# Editing a helical minibinder against a SIS domain protein

The target was a SIS domain-containing protein from Lactobacillales: MKDYLKEIDQEVSTTLDQIDRASLADAIAMIMNGKRVFVDGEGRSGFIGKCFAMRMMHLGFTSYVIGETNTPHFKKDDVLVSISGSGKTGSLLLHTKKAKKFGVKVIAVTTDSEAPLAKQADKIIKVHATTRGALGHRESVQLLGSLFDQSVHLLLDDICLVISHEKKISNAEATANHF

The starting design was a 94-residue minibinder: GLEEFLEKLIERGEEKMDDKEDLAFFKETIGDIMEHNEDDSEGAVKEFLKFAKEFLEYVAEEAGTEEAKEAGEELYEELAEIVEEFVEEEAANN

Computed backbone of the complex, before any changes:
Amino acid sequence: MKDYLKEIDQEVSTTLDQIDRASLADAIAMIMNGKRVFVDGEGRSGFIGKCFAMRMMHLGFTSYVIGETNTPHFKKDDVLVSISGSGKTGSLLLHTKKAKKFGVKVIAVTTDSEAPLAKQADKIIKVHATTRGALGHRESVQLLGSLFDQSVHLLLDDICLVISHEKKISNAEATANHF
Amino acid sequence: GLEEFLEKLIERGEEKMDDKEDLAFFKETIGDIMEHNEDDSEGAVKEFLKFAKEFLEYVAEEAGTEEAKEAGEELYEELAEIVEEFVEEEAANN
């Protein structure tokens, strides 16, 4: 049986290596200085956002996922993490427009730093998960946006891990917040 | 087709929206939705309807009047009718 585990591992590793570390550090600082953290995304990006929101809660943050029953209205100095591979997802563009009007700081996680989402954002984390290069040599072996989603999941886990070290929150302390 | 569908949506928005910034955002986002769903008319329709409902509620809340709320609901119904016509045309052509 042929499997693709090593190829997937390598693709994700390469994608993570390409993330600009200054942009990552800026995003982390913004999250740590924010009052509350909101997360937004559609489809699989939304599922990954929920994973991040839960881990942020484990670290003692007040976190919300856009569109849930208990999601409150934005307030000044909240942070919105908006996840869209294309950066053109209509509902996310609207939620970001609304967030900006209320003084919310927006972090866009996207493959396209020139997309509408990125242009509205205060910080951009560009994830180099496209399946086509200039000459068409590099293609992901994976289905749909799997590379993007996997890379973002690990990226957001890294953000949580960095924050845990900055705030000196142990695994035991984070676990104690788990329902 | 799709291009004519987009023109109808934009035209209706232009007839009903007074705020230039809101209209510009509406038009730009329709374009972004179509690019996001390149070659996927069903996906474009679903994303548009979700966006339109949320957007028109947002616009109505900004205005803060019952007249604005009613106008937003009416416009959404009109946009939904245009979408239904497009879906029926697509089904008839398949």

The site centred on a target helix carrying G90, L93, L94, H95, K97, K98 and K101, beside loop residues E42, S86, K88 and T89. Binder helices 2 and 3 lay across it. Every structure and outcome here was predicted by computer, and none was measured.

Each variant was made from the current lead, initially the starting design. Edits always refer to binder residues.

## 1. F25Y and E62Q

Binder F25, on helix 2, rested against target L93, L94 and K97, while E62, on helix 3, formed a salt bridge with target K101. The variant came out far behind in the prediction and had no reliable pose. Burying a hydroxyl or losing the charge pair could have been responsible.

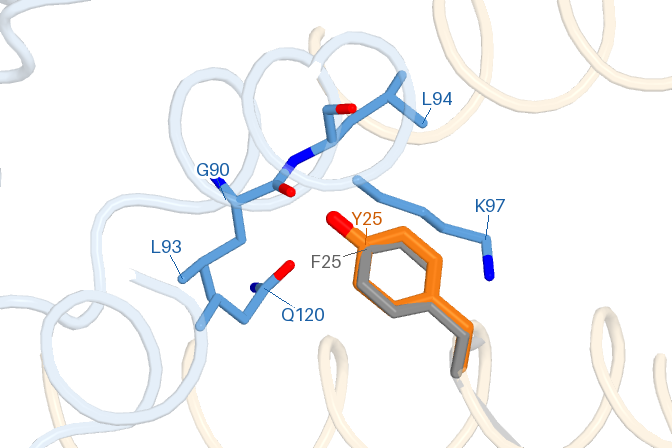
F25Y overlaid on the earlier pose, with the old side chain gray, the new one orange and target G90, L93, L94, K97 and Q120 blue. Here and below, any dashes link polar atoms that lie close in one sampled model; some don't hold up in repeat predictions, and the text doesn't count them.

## 2. E35Q and F55W

On helix 2, E35 paired with target K88; on helix 3, F55 touched target L94. Predicted affinity was much lower, and the binder's placement was uncertain. Glutamine removed a charge, and tryptophan may have been too bulky.

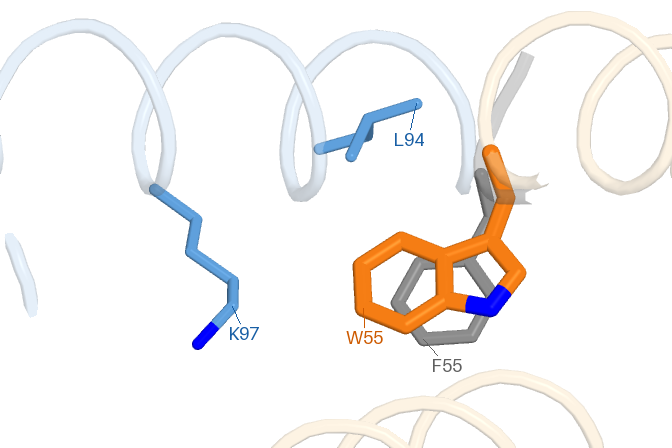
F55W beside target L94 and K97.

## 3. E35D and H36D

Both edits faced a target loop, where binder E35 paired with target K88 and binder H36 lay against target K88 and T89. This variant came out ahead in the prediction and became the current lead.

D35 kept the salt bridge and now also packed against target K88. D36 touched that lysine too and hydrogen-bonded to target S86, while binder Y58 stopped packing against target K101. Short acidic side chains probably suited this polar, positively charged loop, though neither edit was tested alone.

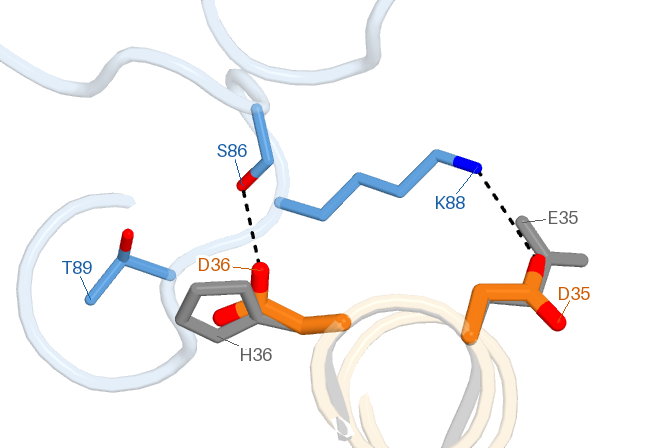
H36D and E35D beside target S86, K88 and T89.

## 4. I10V and I30V

Neither I10, on helix 1, nor I30, on helix 2, consistently touched the target. Predicted affinity was lower. The valines made no lasting contact either, so the interface offered no explanation; smaller side chains may have loosened the binder's own packing.

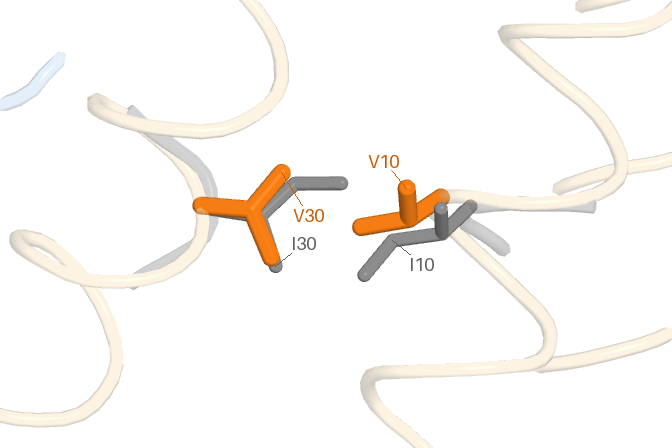
I10V and I30V, with no target residue close enough to draw.

## 5. F25Y and E54K

Binder F25 covered target L93, L94 and K97, and E54, on helix 3, hydrogen-bonded to target H95. The prediction put this variant far behind, without a dependable pose. Besides any cost of the tyrosine, lysine could not accept a hydrogen bond as glutamate could.

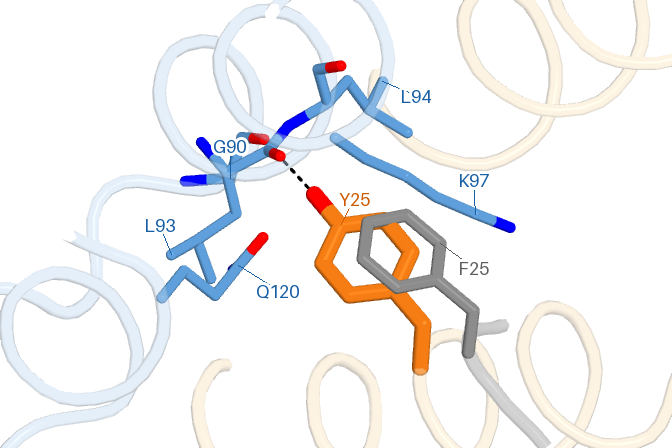
F25Y among target G90, L93, L94, K97 and Q120.

## 6. F25Y and E47Y

Binder F25 sat on the target's leucines, while E47, on helix 3, hydrogen-bonded to the backbone of target G90. Predicted affinity was again much lower, and no clear pose emerged. The recurring F25Y was a suspect, although added bulk at 47 could also have mattered.

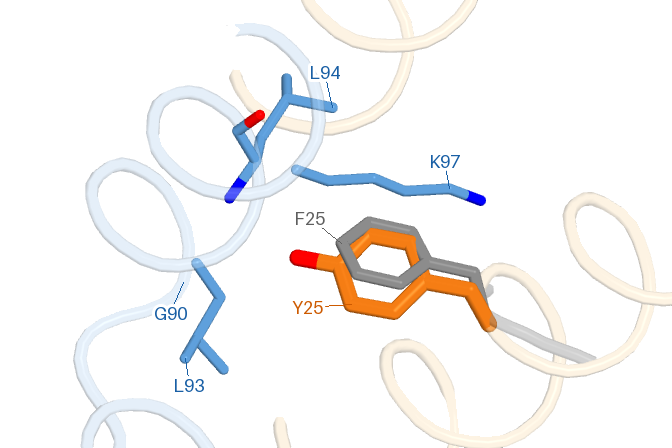
F25Y near target G90, L93, L94 and K97.

## 7. K50R and Y58L

On helix 3, K50 formed a salt bridge with target E42, and Y58 spanned target L94, K97 and K98. The pair fell far behind in the prediction, leaving the pose unresolved. Since arginine preserved the charge, losing the broad aromatic ring seemed the likelier cause.

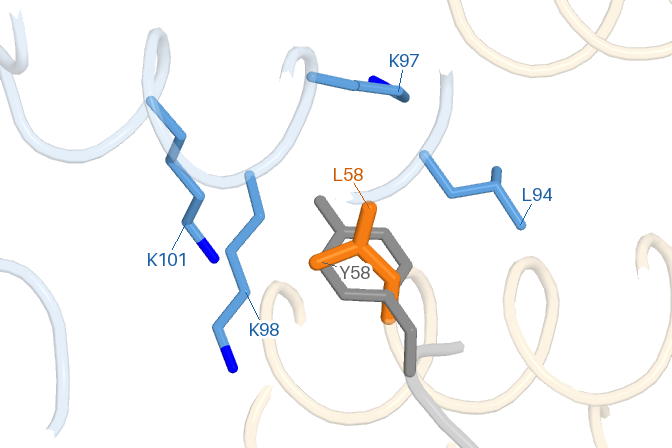
Y58L beside target L94, K97, K98 and K101.

## 8. F25L and F51W

Binder F25 touched target L93, L94 and K97, and F51, on helix 3, covered target G90 and L94. Predicted affinity was far lower, with no trustworthy placement. Shrinking one side chain and enlarging another may have spoiled the fit around target L94, although both stayed hydrophobic.

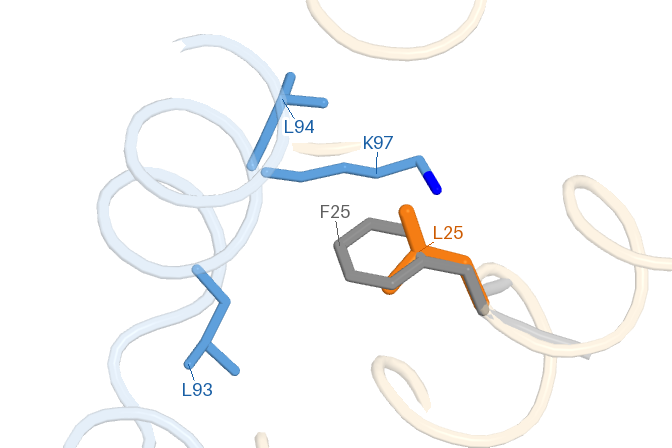
F25L overlaid on the earlier pose, with target L93, L94 and K97.

## 9. D36Y and E47Q

Binder D36 hydrogen-bonded to target S86 and touched target K88, while binder E47 bonded to the backbone of target G90. The variant came out far behind in the prediction and could not be placed reliably. Glutamine could in principle still hydrogen-bond, which pointed toward the large, uncharged tyrosine at the loop.

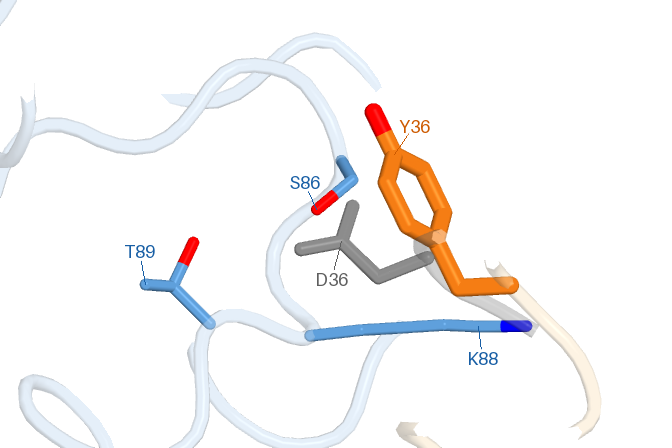
D36Y beside target S86, K88 and T89.

## 10. D32A and E42F

On helix 2, D32 lay against target K88, L93 and P116. The binder's own E42, on helix 3, had no lasting target contact. Predicted affinity was higher, and both edits joined the current lead.

A32 touched only target K88, and F42 stayed out of the interface. The contacts did not explain the gain. Removing a charge beside nonpolar residues, or alanine's preference for helices, may have helped, but F42 could also have contributed.

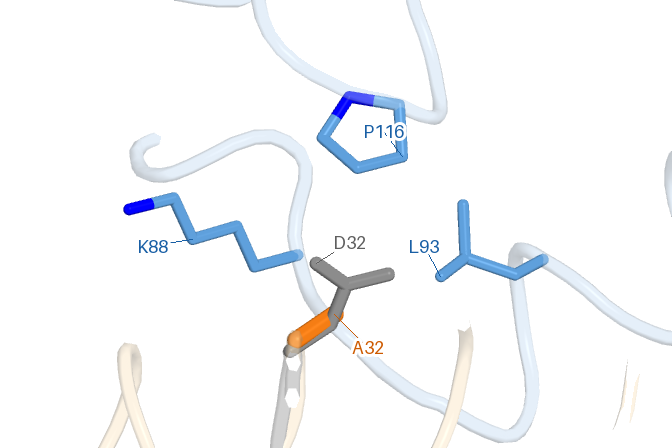
D32A beside target K88, L93 and P116.

## 11. F25Y and Y58W

Binder F25 and Y58 shared target L94 and K97, and reached target L93 and K98 respectively. With these edits, predicted affinity was much lower.

Y25 hydrogen-bonded to the backbone of target L93 and L94 but no longer packed against L93, while W58 added packing against target K101. Binder E47 gained packing with target T89 and G90, as did binder K50 with target S91. However, binder T29 lost target G90, and binder A32 lost target K88. The new contacts apparently did not make up for a poorer seating of helix 2.

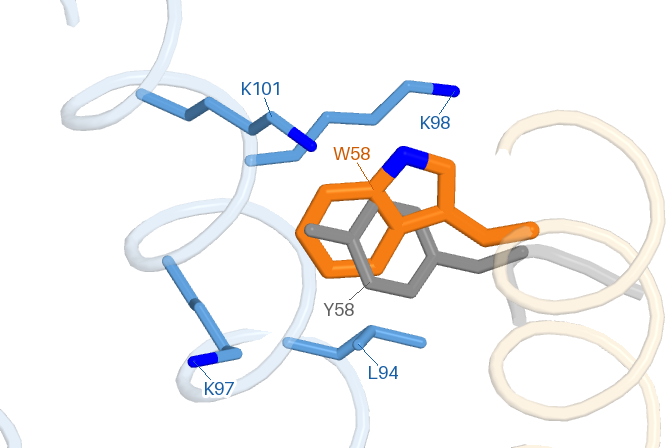
Y58W beside target L94, K97, K98 and K101.

## 12. D22N and E54I

On helix 2, D22 only grazed target K97, while binder E54 hydrogen-bonded to target H95. The variant came out behind in the prediction.

N22 remained marginal, and I54 traded the hydrogen bond for packing against target S91 and L94. Binder T29 gained target L93, but binder F51 lost target G90. A polar partner probably suited target H95 better than a branched hydrocarbon.

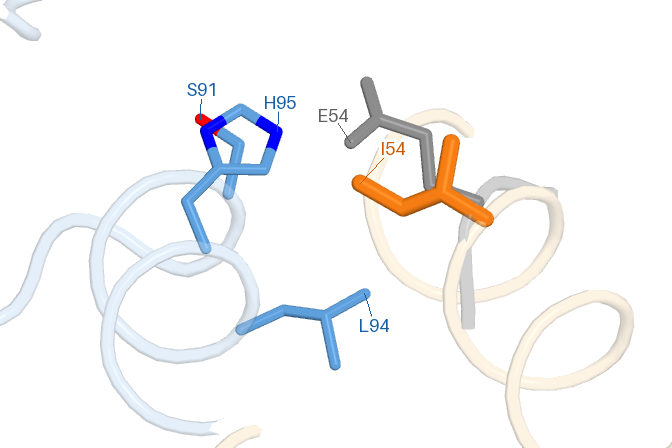
E54I beside target S91, L94 and H95.

## 13. E47S and L79F

Binder E47 hydrogen-bonded to the backbone of target G90, whereas L79, on helix 4, made no regular target contact. The prediction placed this variant ahead, making it the current lead.

Neither new residue consistently touched the target, but binder T29 gained packing against target L93. The backbone bond was evidently dispensable here. Either the smaller serine or altered internal packing around F79 may have let helix 2 settle better.

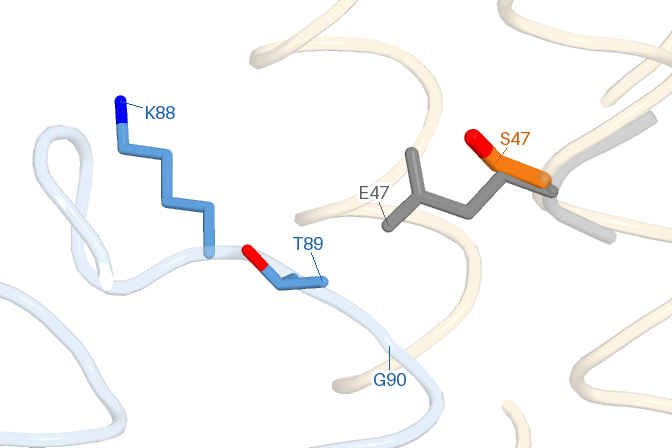
E47S near target K88, T89 and G90.

## 14. F25L and D35Q

Binder F25 leaned on target L93, L94 and K97, and binder D35 held a salt bridge to target K88. Predicted affinity was far lower, and the pose was uncertain. Losing the ring, the charge or both could explain this; each loss had appeared in an earlier setback.

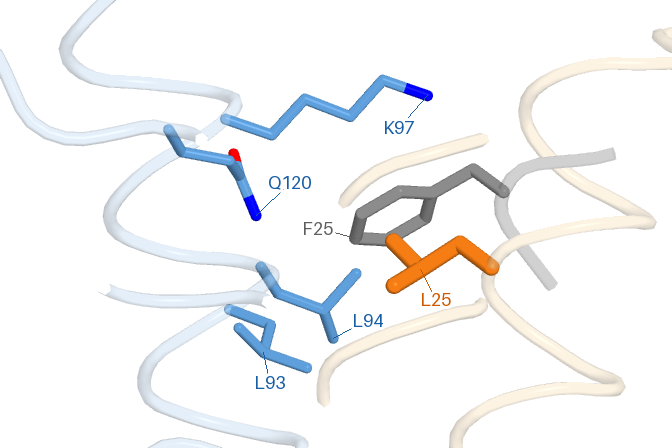
F25L among target L93, L94, K97 and Q120.

## 15. K46R and V83A

K46, on helix 3, and V83, on helix 4, lacked persistent target contacts. The variant came out about level in the prediction, and the current lead stayed. The replacements also remained outside the interface, which probably explained the tolerance.

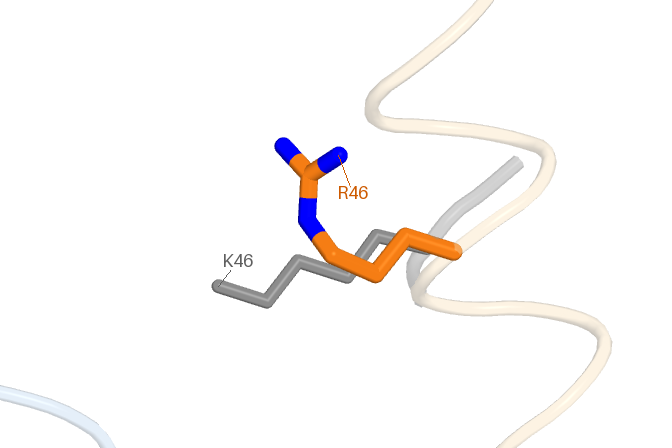
K46R, with no target residue close enough to draw.

## 16. F25Y and D39Y

Binder F25 contacted target L93, L94 and K97, while D39, in a binder loop, had no regular target partner. The variant landed far behind in the prediction.

Y25 again bonded to the backbone of target L93 and L94, but packed only against K97. Y39 reached target L135, yet binder T29 lost target G90 and L93, and binder D35 stopped packing against target K88. As in variant 11, accommodating the hydroxyl may have unseated helix 2.

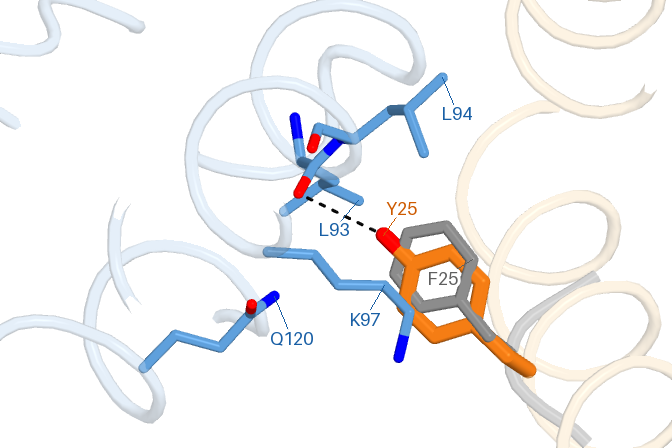
F25Y beside target L93, L94, K97 and Q120.

## 17. F51A and F55H

Binder F51 and F55 both pressed on target L94, with F51 also covering target G90. Predicted affinity was much lower, and no convincing pose was found. Removing one ring and making the other polar likely stripped away hydrophobic cover.

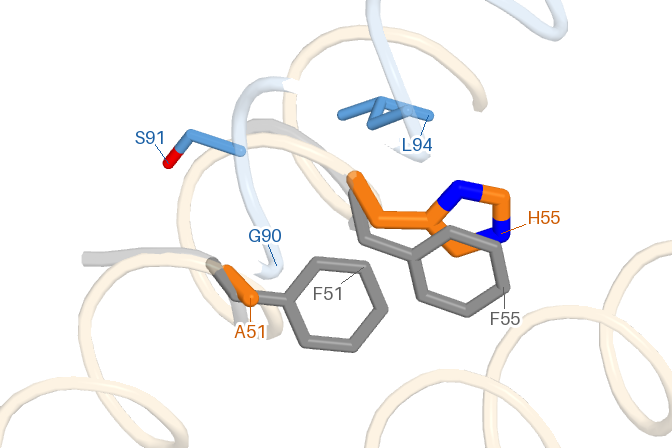
F51A and F55H overlaid on the earlier pose, with target G90, S91 and L94.

## 18. E38L and F51R

E38, in a binder loop, had no stable target contact, while binder F51 lay over target G90 and L94. This variant came out far behind in the prediction, its placement unresolved. Arginine probably put a charge where the target offered a nonpolar surface.

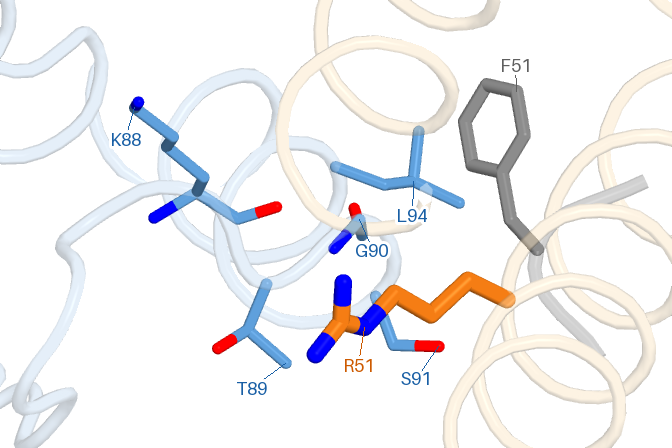
F51R beside target K88, T89, G90, S91 and L94.

## What this target wants from a binder

Variant 13 was the best overall, carrying D32A, E35D, H36D, E42F, E47S and L79F. Its predicted affinity was far higher than the starting design's, and its interface was confidently modelled.

Final sequence: GLEEFLEKLIERGEEKMDDKEDLAFFKETIGAIMDDNEDDSFGAVKSFLKFAKEFLEYVAEEAGTEEAKEAGEELYEEFAEIVEEFVEEEAANN

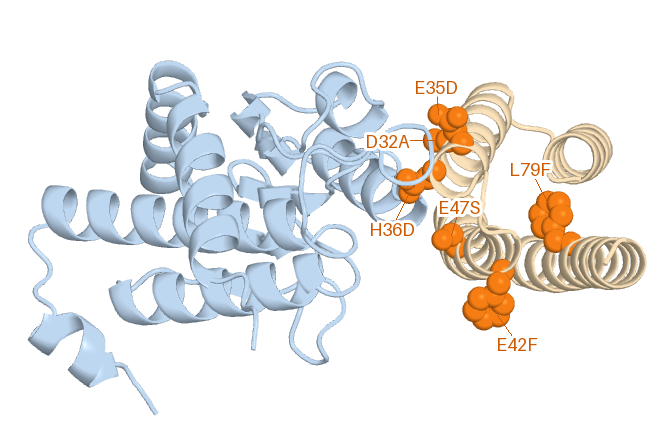
The final complex, with the target pale blue, the binder pale orange and side chains changed from the start as orange spheres.

The predictions favored aromatic rings around target L94: binder F25, F51, F55 and Y58, with binder T29 and I33 helping to cover target G90. Every variant that altered one of those rings fell far behind, although each carried a second edit.

Around that core, they favored short acids at binder 35 and 36, facing target K88 and S86, and accommodated small side chains at binder 32 and 47. Binder K50, E54 and E62 remained as polar partners for target E42, H95 and K101, respectively.

The predictions argued against resizing the central rings, adding polarity or charge among them, or neutralizing the acids facing target lysines. They favored keeping this fit over simply adding contacts.